# Shaping a nanobody against putative MerP

The target is a bacterial protein, putative MerP: MKILSILLIFWLGMGEGDKDIQKTEIKTSAVCDHCKERLDKALKEVEGLKYAFLDLKTFNLKVKYDAEIISLDEIRTLVSKIGYDADDVPANPASYDKLDGCCKKGAH

The starting nanobody, numbered sequentially rather than by an antibody scheme: QVQLQESGGGLVQAGGSLRLSCAASGSISDVISTGWYRQAPGKQRELVAAISVLGKIYYANSVKGRFTISRDNAANTVYLQMNSLKPEDTAVYYCNVLILGEDGLIERYWGQGTQVTVSS

The predicted pose of the binder on its target:
């Protein structure tokens, strides 16, 4: 059945996943412009992370990413290692301790 | 404060193998993530392989099954084993690392580039 073979090859080609683009928001403990600058610097050019924007009204990090390259849990872990909570992932304690005082919980 | 040392490039016949290394040294608390990129003459730099912060591995379709990325956390070194090399793999290869320093700064470092030339 030539049509079935063509469809399988076509389906497999489409399934090779050039992109698996996901959009979501991550609740963070980042609260100020200094936090935003630190996040922007650390997340710049992260493999698979197409867009990251901290909303200073909600403290949510809006992200667009290629799930073939990087998972949401990995983005949460990156935010934690930068020094902020990321949904249910608590901030890495050593990273949090090195934040400027304005970036720590309770400062605002 | 952090230095990268790339090695392992060179000239090889098609079908041959090379192993690239990228060693990070200095005031390092953690190598958070790493990747290998390449740039052929007249082309844009492209991501070849990456290890993300939780160990998720990515390969570009053009190198799947031929290249293997790995890391040695004790030595802060990342590797790219390149097997079954083709003339199309000819490029300058760059390592990229995201580093948490002992000073608490998070900084991205790029290697200086290592030429890989595959003769037909």
């Amino acid at each position: 059945m030539k049509i079935l073979s063509i469809l399988l090859i076509f389906w497999l080609g489409m399934g090779e996943g050039d992109k698996d683009i996901q959009k979501t928001e991550i609740k963070t403990s980042a609260v100020c412009d200094h936090c935003k600058e630190r996040l922007d610097k650390a997340l710049k050019e992260v493999e698979g992370l197409k867009y990251a924007f901290l909303d200073l009204k909600t403290f949510n990090l809006k992200v667009k990413y290629d799930a073939e390259i990087i998972s949401l849990d990995e983005i949460r872990t990156l935010v934690s290692k930068i020094g902020y909570d990321a949904d249910d992932v608590p901030a890495n304690p050593a990273s949090y301790d090195k934040l400027d005082g304005c970036c720590k919980k309770g400062a605002h | 404060q952090v230095q990268l040392q790339e090695s392992g490039g060179g000239l090889v016949q098609a079908g041959g193998s090379l192993r690239l290394s990228c060693a990070a040294s200095g005031s390092i608390s953690d190598v958070i993530s790493t990747g290998w990129y390449r740039q052929a003459p007249g082309k844009q730099r492209e991501l070849v392989a990456a290890i993300s912060v939780l160990g998720k591995i990515y390969y570009a379709n053009s190198v799947k099954g031929r290249f293997t990325i790995s890391r040695d956390n004790a030595a802060n070194t990342v590797y790219l084993q390149m097997n079954s090399l083709k003339p199309e793999d000819t490029a300058v290869y760059y390592c990229n690392v995201l580093i948490l320093g002992e000073d608490g700064l998070i900084e991205r470092y790029w290697g200086q580039g290592t030429q890989v030339t595959v003769s037909s």

All structures and binding outcomes here are computed predictions, not lab measurements.

## CDR2 and the helix around target E74

Round 1 makes the changes S52D and L98P. Binder S52 rests against target E74, while L98 grazes target A42 and L78. The variant's predicted affinity is far lower than that of the starting design, our baseline. No reliable pose emerges; aspartate may repel E74, or proline may distort CDR3.

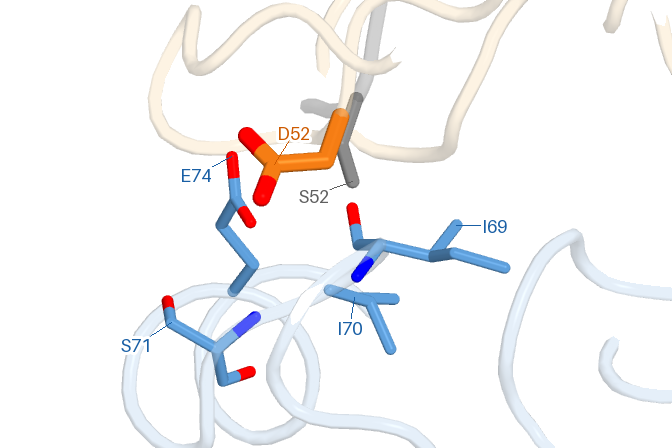
S52D, overlaid on the earlier pose near target I69, I70, S71 and E74, with the old side chain gray, the new one orange and target residues blue. Throughout, dashed lines are the polar contacts of just the one model drawn; some don't hold up in repeat predictions, and the text doesn't count them.

Round 2 tries V53E and L54I. Binder V53 touches target E74, T77, L78 and K81; L54 touches target D73, E74 and T77, with a backbone hydrogen bond to E74. In this model, the pair leaves the nanobody much worse at binding. E53 forms a salt bridge with K81, but of the pair's packing only I54 against E74 remains. The charge pair probably cannot replace a close fit.

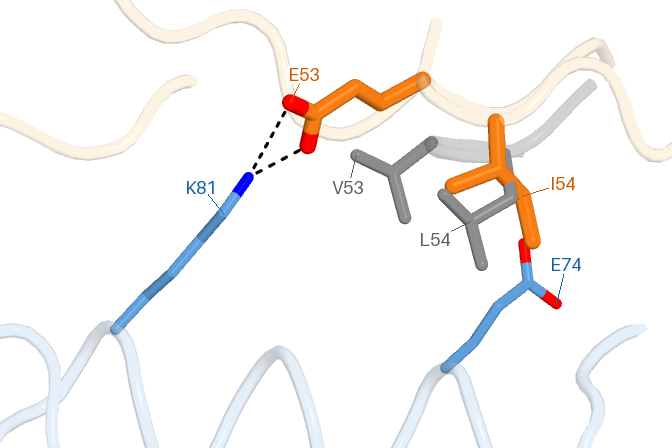
V53E and L54I by target E74 and K81, with the old binder overlaid on the new pose.

## CDR1, CDR3 and the target's positive charges

Round 3 combines L100D and E102W. Binder L100 brushes target K81 and S95, and E102 makes a backbone hydrogen bond to target K98. The variant is predicted to be a worse binder than the baseline. W102 keeps that bond, D100 brushes only S95, and binder K64 loses its salt bridge to target E68. The local contacts offer little explanation.

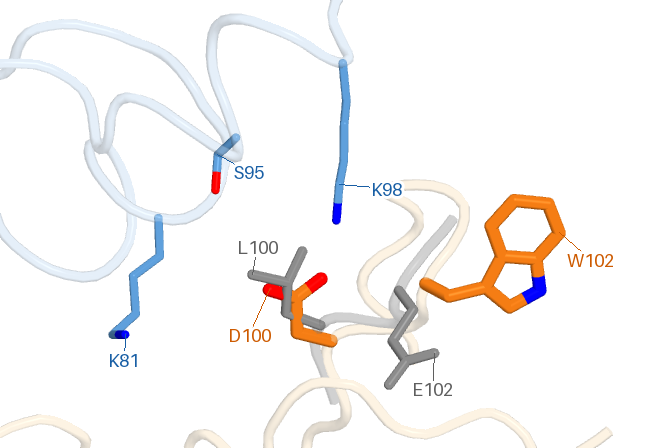
L100D and E102W with target K81, S95 and K98.

Round 4 brings D30E and L105E. Binder D30 has a salt bridge to target K81, while L105 has no lasting contact. Predicted affinity is higher, and this becomes the baseline. E30 keeps the bridge and also lies against K81, while E105 bridges to target R38 and K41. Both longer reach and added charge pairing could contribute.

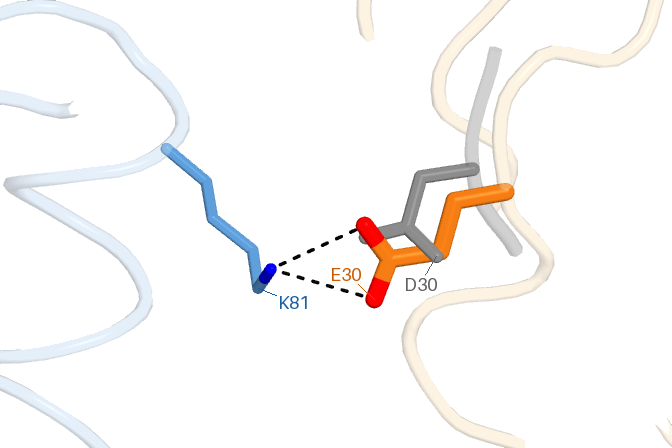
D30E beside target K81.

## From the target's I69 loop to L78 and I82

Round 5 tests S52N and K56F. Binder S52 now hydrogen-bonds to target E74; K56 lies along target E68, I69, I70 and E74. In this model, the changes appear to weaken binding. N52 touches E74 but bonds to I69's backbone instead, F56 keeps lysine's contacts, and binder E107 loses a salt bridge to target K41. Removing a positive charge from acidic surroundings may hurt, as may enlarging position 52.

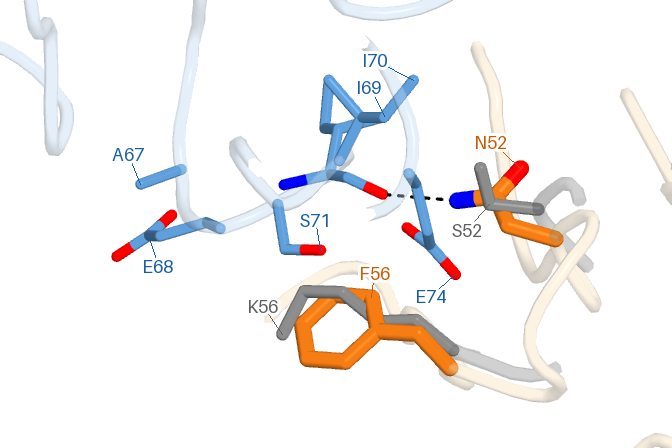
S52N and K56F along target A67 to S71 and E74.

Round 6 introduces E30P and V53P, replacing the binder's charge partner for target K81 and the valine spanning target E74 to K81. The variant is expected to bind less well than the baseline. P30 makes no stable contact, and P53 reaches only E74 and L78. Letting go of K81 at both positions is a plausible cause.

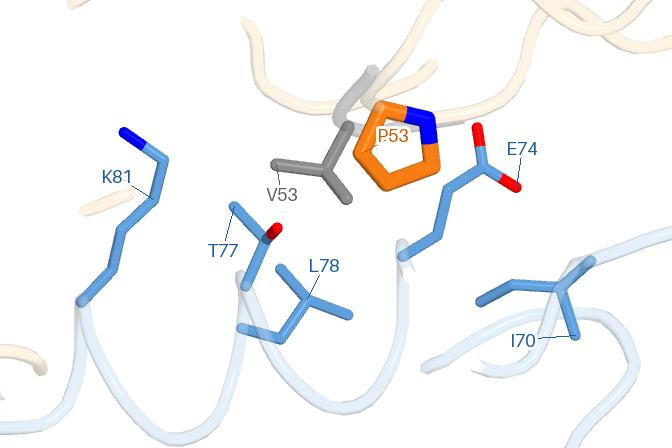
V53P among target I70, E74, T77, L78 and K81.

Round 7 pairs I32L with I106P. Binder I32 touches target K81, and I106 sits against target A42 and I82. Computed affinity rises, so both changes join the baseline. L32 now reaches target L78 too, P106 keeps both contacts, and binder L98 settles against A42. A snugger fit on this hydrophobic patch may explain the gain.

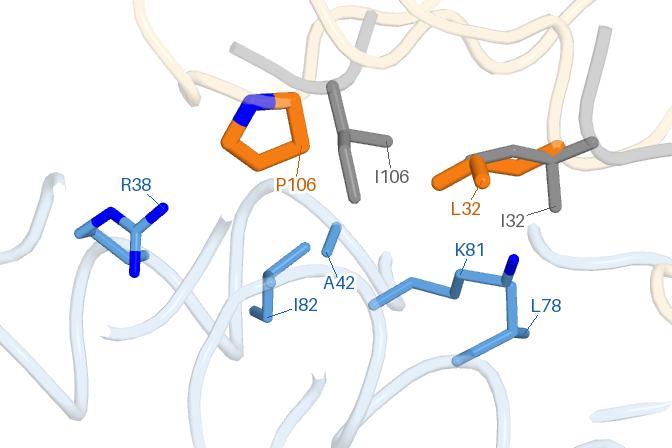
I32L and I106P with target R38, A42, L78, K81 and I82.

Round 8 makes T34A and E102N. Binder T34 skims target E47, and E102 has its backbone bond to target K98. Modelled binding appears no better or worse, and the baseline stays. A34 loses the faint contact, while N102 keeps the bond, which seems indifferent to the side chain.

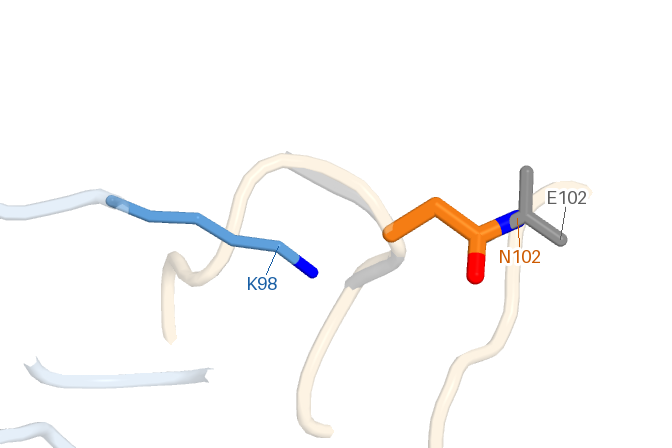
E102N beside target K98.

Round 9 tries L32V and V53A. Both binder residues touch target L78 and K81, and V53 also meets E74 and T77. Against this target, the variant is a far worse predicted binder. V32 holds only L78, A53 merely grazes E74 and K81, and the pose shifts. The smaller side chains probably leave too little bulk to seat the helix.

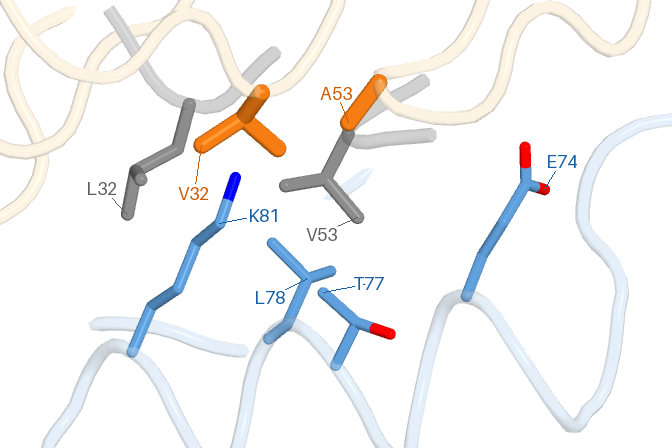
L32V and V53A facing target E74, T77, L78 and K81.

Round 10 combines E30Q and L54Y. Binder E30 pairs with target K81, and L54 covers target D73, E74 and T77. Predicted affinity falls far below the baseline's. With no dependable pose, the cause is uncertain: glutamine cannot form a salt bridge, and tyrosine may fit poorly in leucine's place.

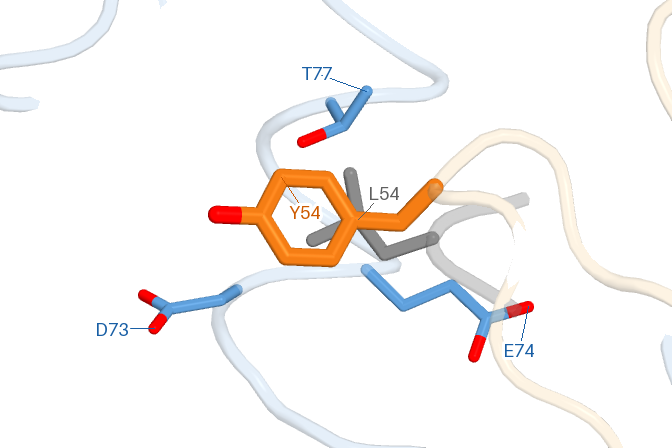
L54Y with target D73, E74 and T77.

## The target loops at E47 and E68

Round 11 tests G35H and Y58F. Binder G35 only just reaches target E47, while Y58 leans on target I69. In this model, the pair leaves the nanobody worse at binding. F58 keeps I69, and H35 presses against E47 as binder A50 loses contact with it. Crowding by histidine seems the likelier cause.

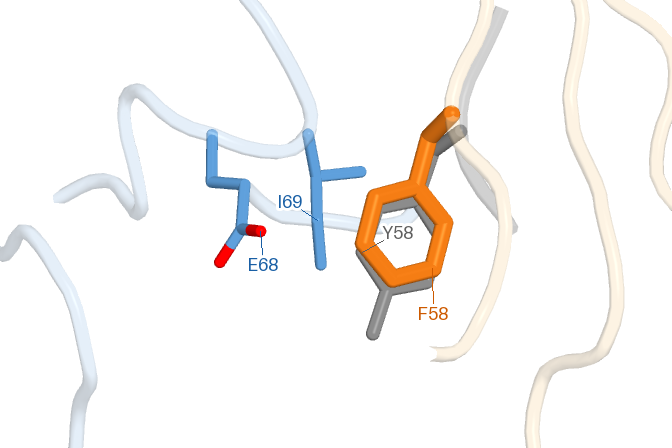
Y58F next to target E68 and I69.

Round 12 brings E30V and K56H. Binder E30 bridges to target K81, and K56 rests on target I69, I70 and E74. The variant is predicted to be a much poorer binder. V30 touches K81 without the bridge, and H56 keeps E74 but trades I69 and I70 for a hydrogen bond to target E68's backbone. Losing two complementary charges probably matters.

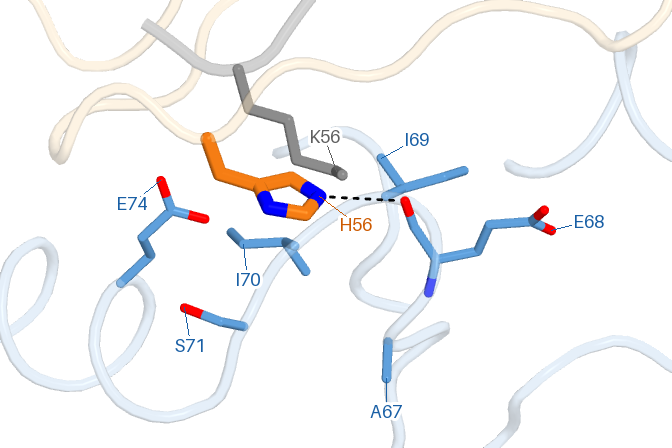
K56H along target A67 to S71 and E74.

Round 13 pairs Y58F with R108K. Binder Y58 touches target I69; R108 bonds to target K44's backbone, touches E45 and bridges to E47. Computed affinity is seemingly about the same, so the baseline stands. F58 keeps I69, while K108 touches E45 and bonds to its backbone, without the bridge. These conservative swaps look tolerable, which also points toward G35H in round 11.

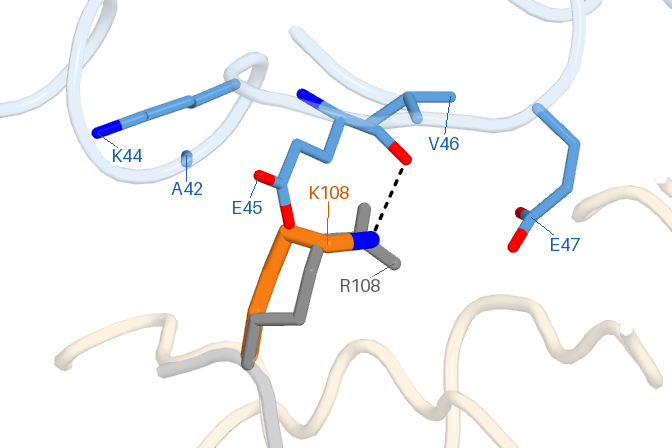
R108K near target K44, E45 and E47.

## Around target E74 and L78

Round 14 makes S33T and S52A. Binder S33 brushes target E47, and S52 sits against target E74. In this model, binding improves, and the variant becomes the baseline. T33 reaches target L78, A52 stays against E74, and binder K56 regains contact with target E68. Threonine's extra methyl may extend the hydrophobic packing, though neither change is tested alone.

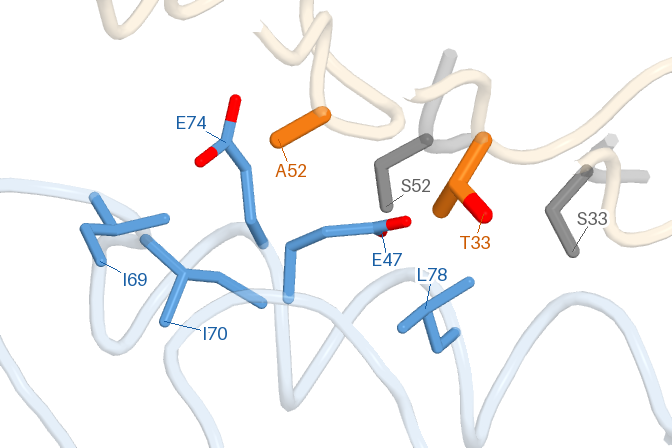
S33T and S52A with target E47, I69, I70, E74 and L78.

Round 15 tries L54P and G55K. Both binder residues make backbone hydrogen bonds to target E74, and L54 also touches D73 and T77. The variant is expected to bind far worse than the baseline. Both bonds vanish, leaving P54 against E74 and T77 and K55 scarcely touching E74. Proline lacks a backbone NH, and replacing glycine may strain the turn.

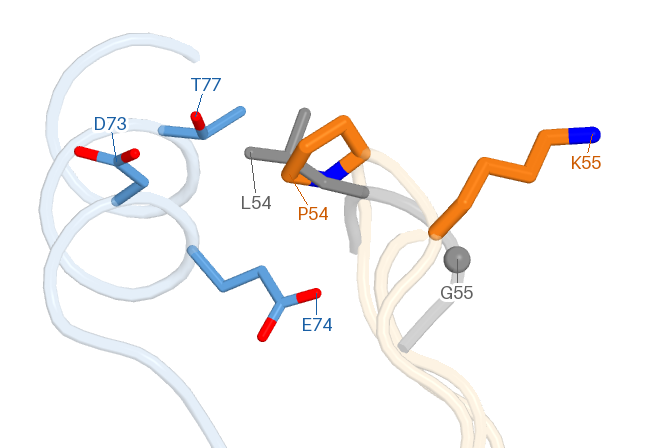
L54P and G55K by target D73, E74 and T77.

Round 16 combines A50R and P106Y. Binder A50 touches target E47, and P106 touches target A42 and I82. Predicted affinity is lower than the baseline's. R50 adds a bridge to E47 and a bond to target I69's backbone, and Y106 extends to target L78 and K81. However, binder T33 loses L78 and L54 loses its bond to target E74, suggesting that the bulk displaces useful contacts.

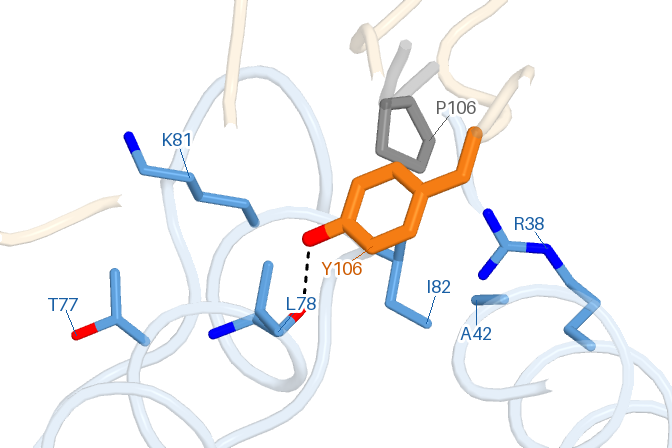
P106Y among target A42, L78, K81 and I82.

## What this target wants

The best design comes from round 14, carries D30E, I32L, S33T, S52A, L105E and I106P, and is predicted to bind far better than the start: QVQLQESGGGLVQAGGSLRLSCAASGSISEVLTTGWYRQAPGKQRELVAAIAVLGKIYYANSVKGRFTISRDNAANTVYLQMNSLKPEDTAVYYCNVLILGEDGEPERYWGQGTQVTVSS

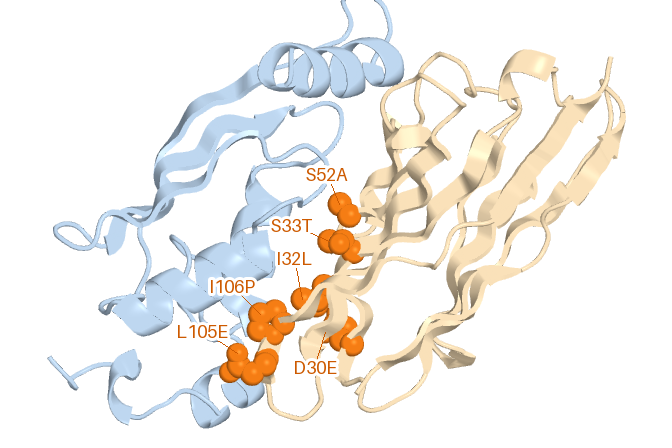
The final complex, with the target pale blue, the binder pale orange and side chains that differ from the start as orange spheres.

Because changes came in pairs, preferences at single positions are inferences. The predictions favor matched charges: binder glutamates at 30, 105 and 107 facing target K81, R38 and K41, and lysine at 56 beside target E68 and E74. They also favor moderately sized nonpolar surfaces, with binder L32, T33 and V53 around target L78, and P106 against target A42 and I82.

Around target E74, they favor a small, uncharged residue at binder position 52 and an intact V53, L54 and G55 turn with its backbone hydrogen bonds. Binder positions 58, 102 and 108 seem more forgiving. They disfavor removing the charge at 30 or 56, shrinking 32 and 53, putting proline in the CDR2 turn, and adding bulk at 35, 50 or 106, even when that bulk makes new contacts.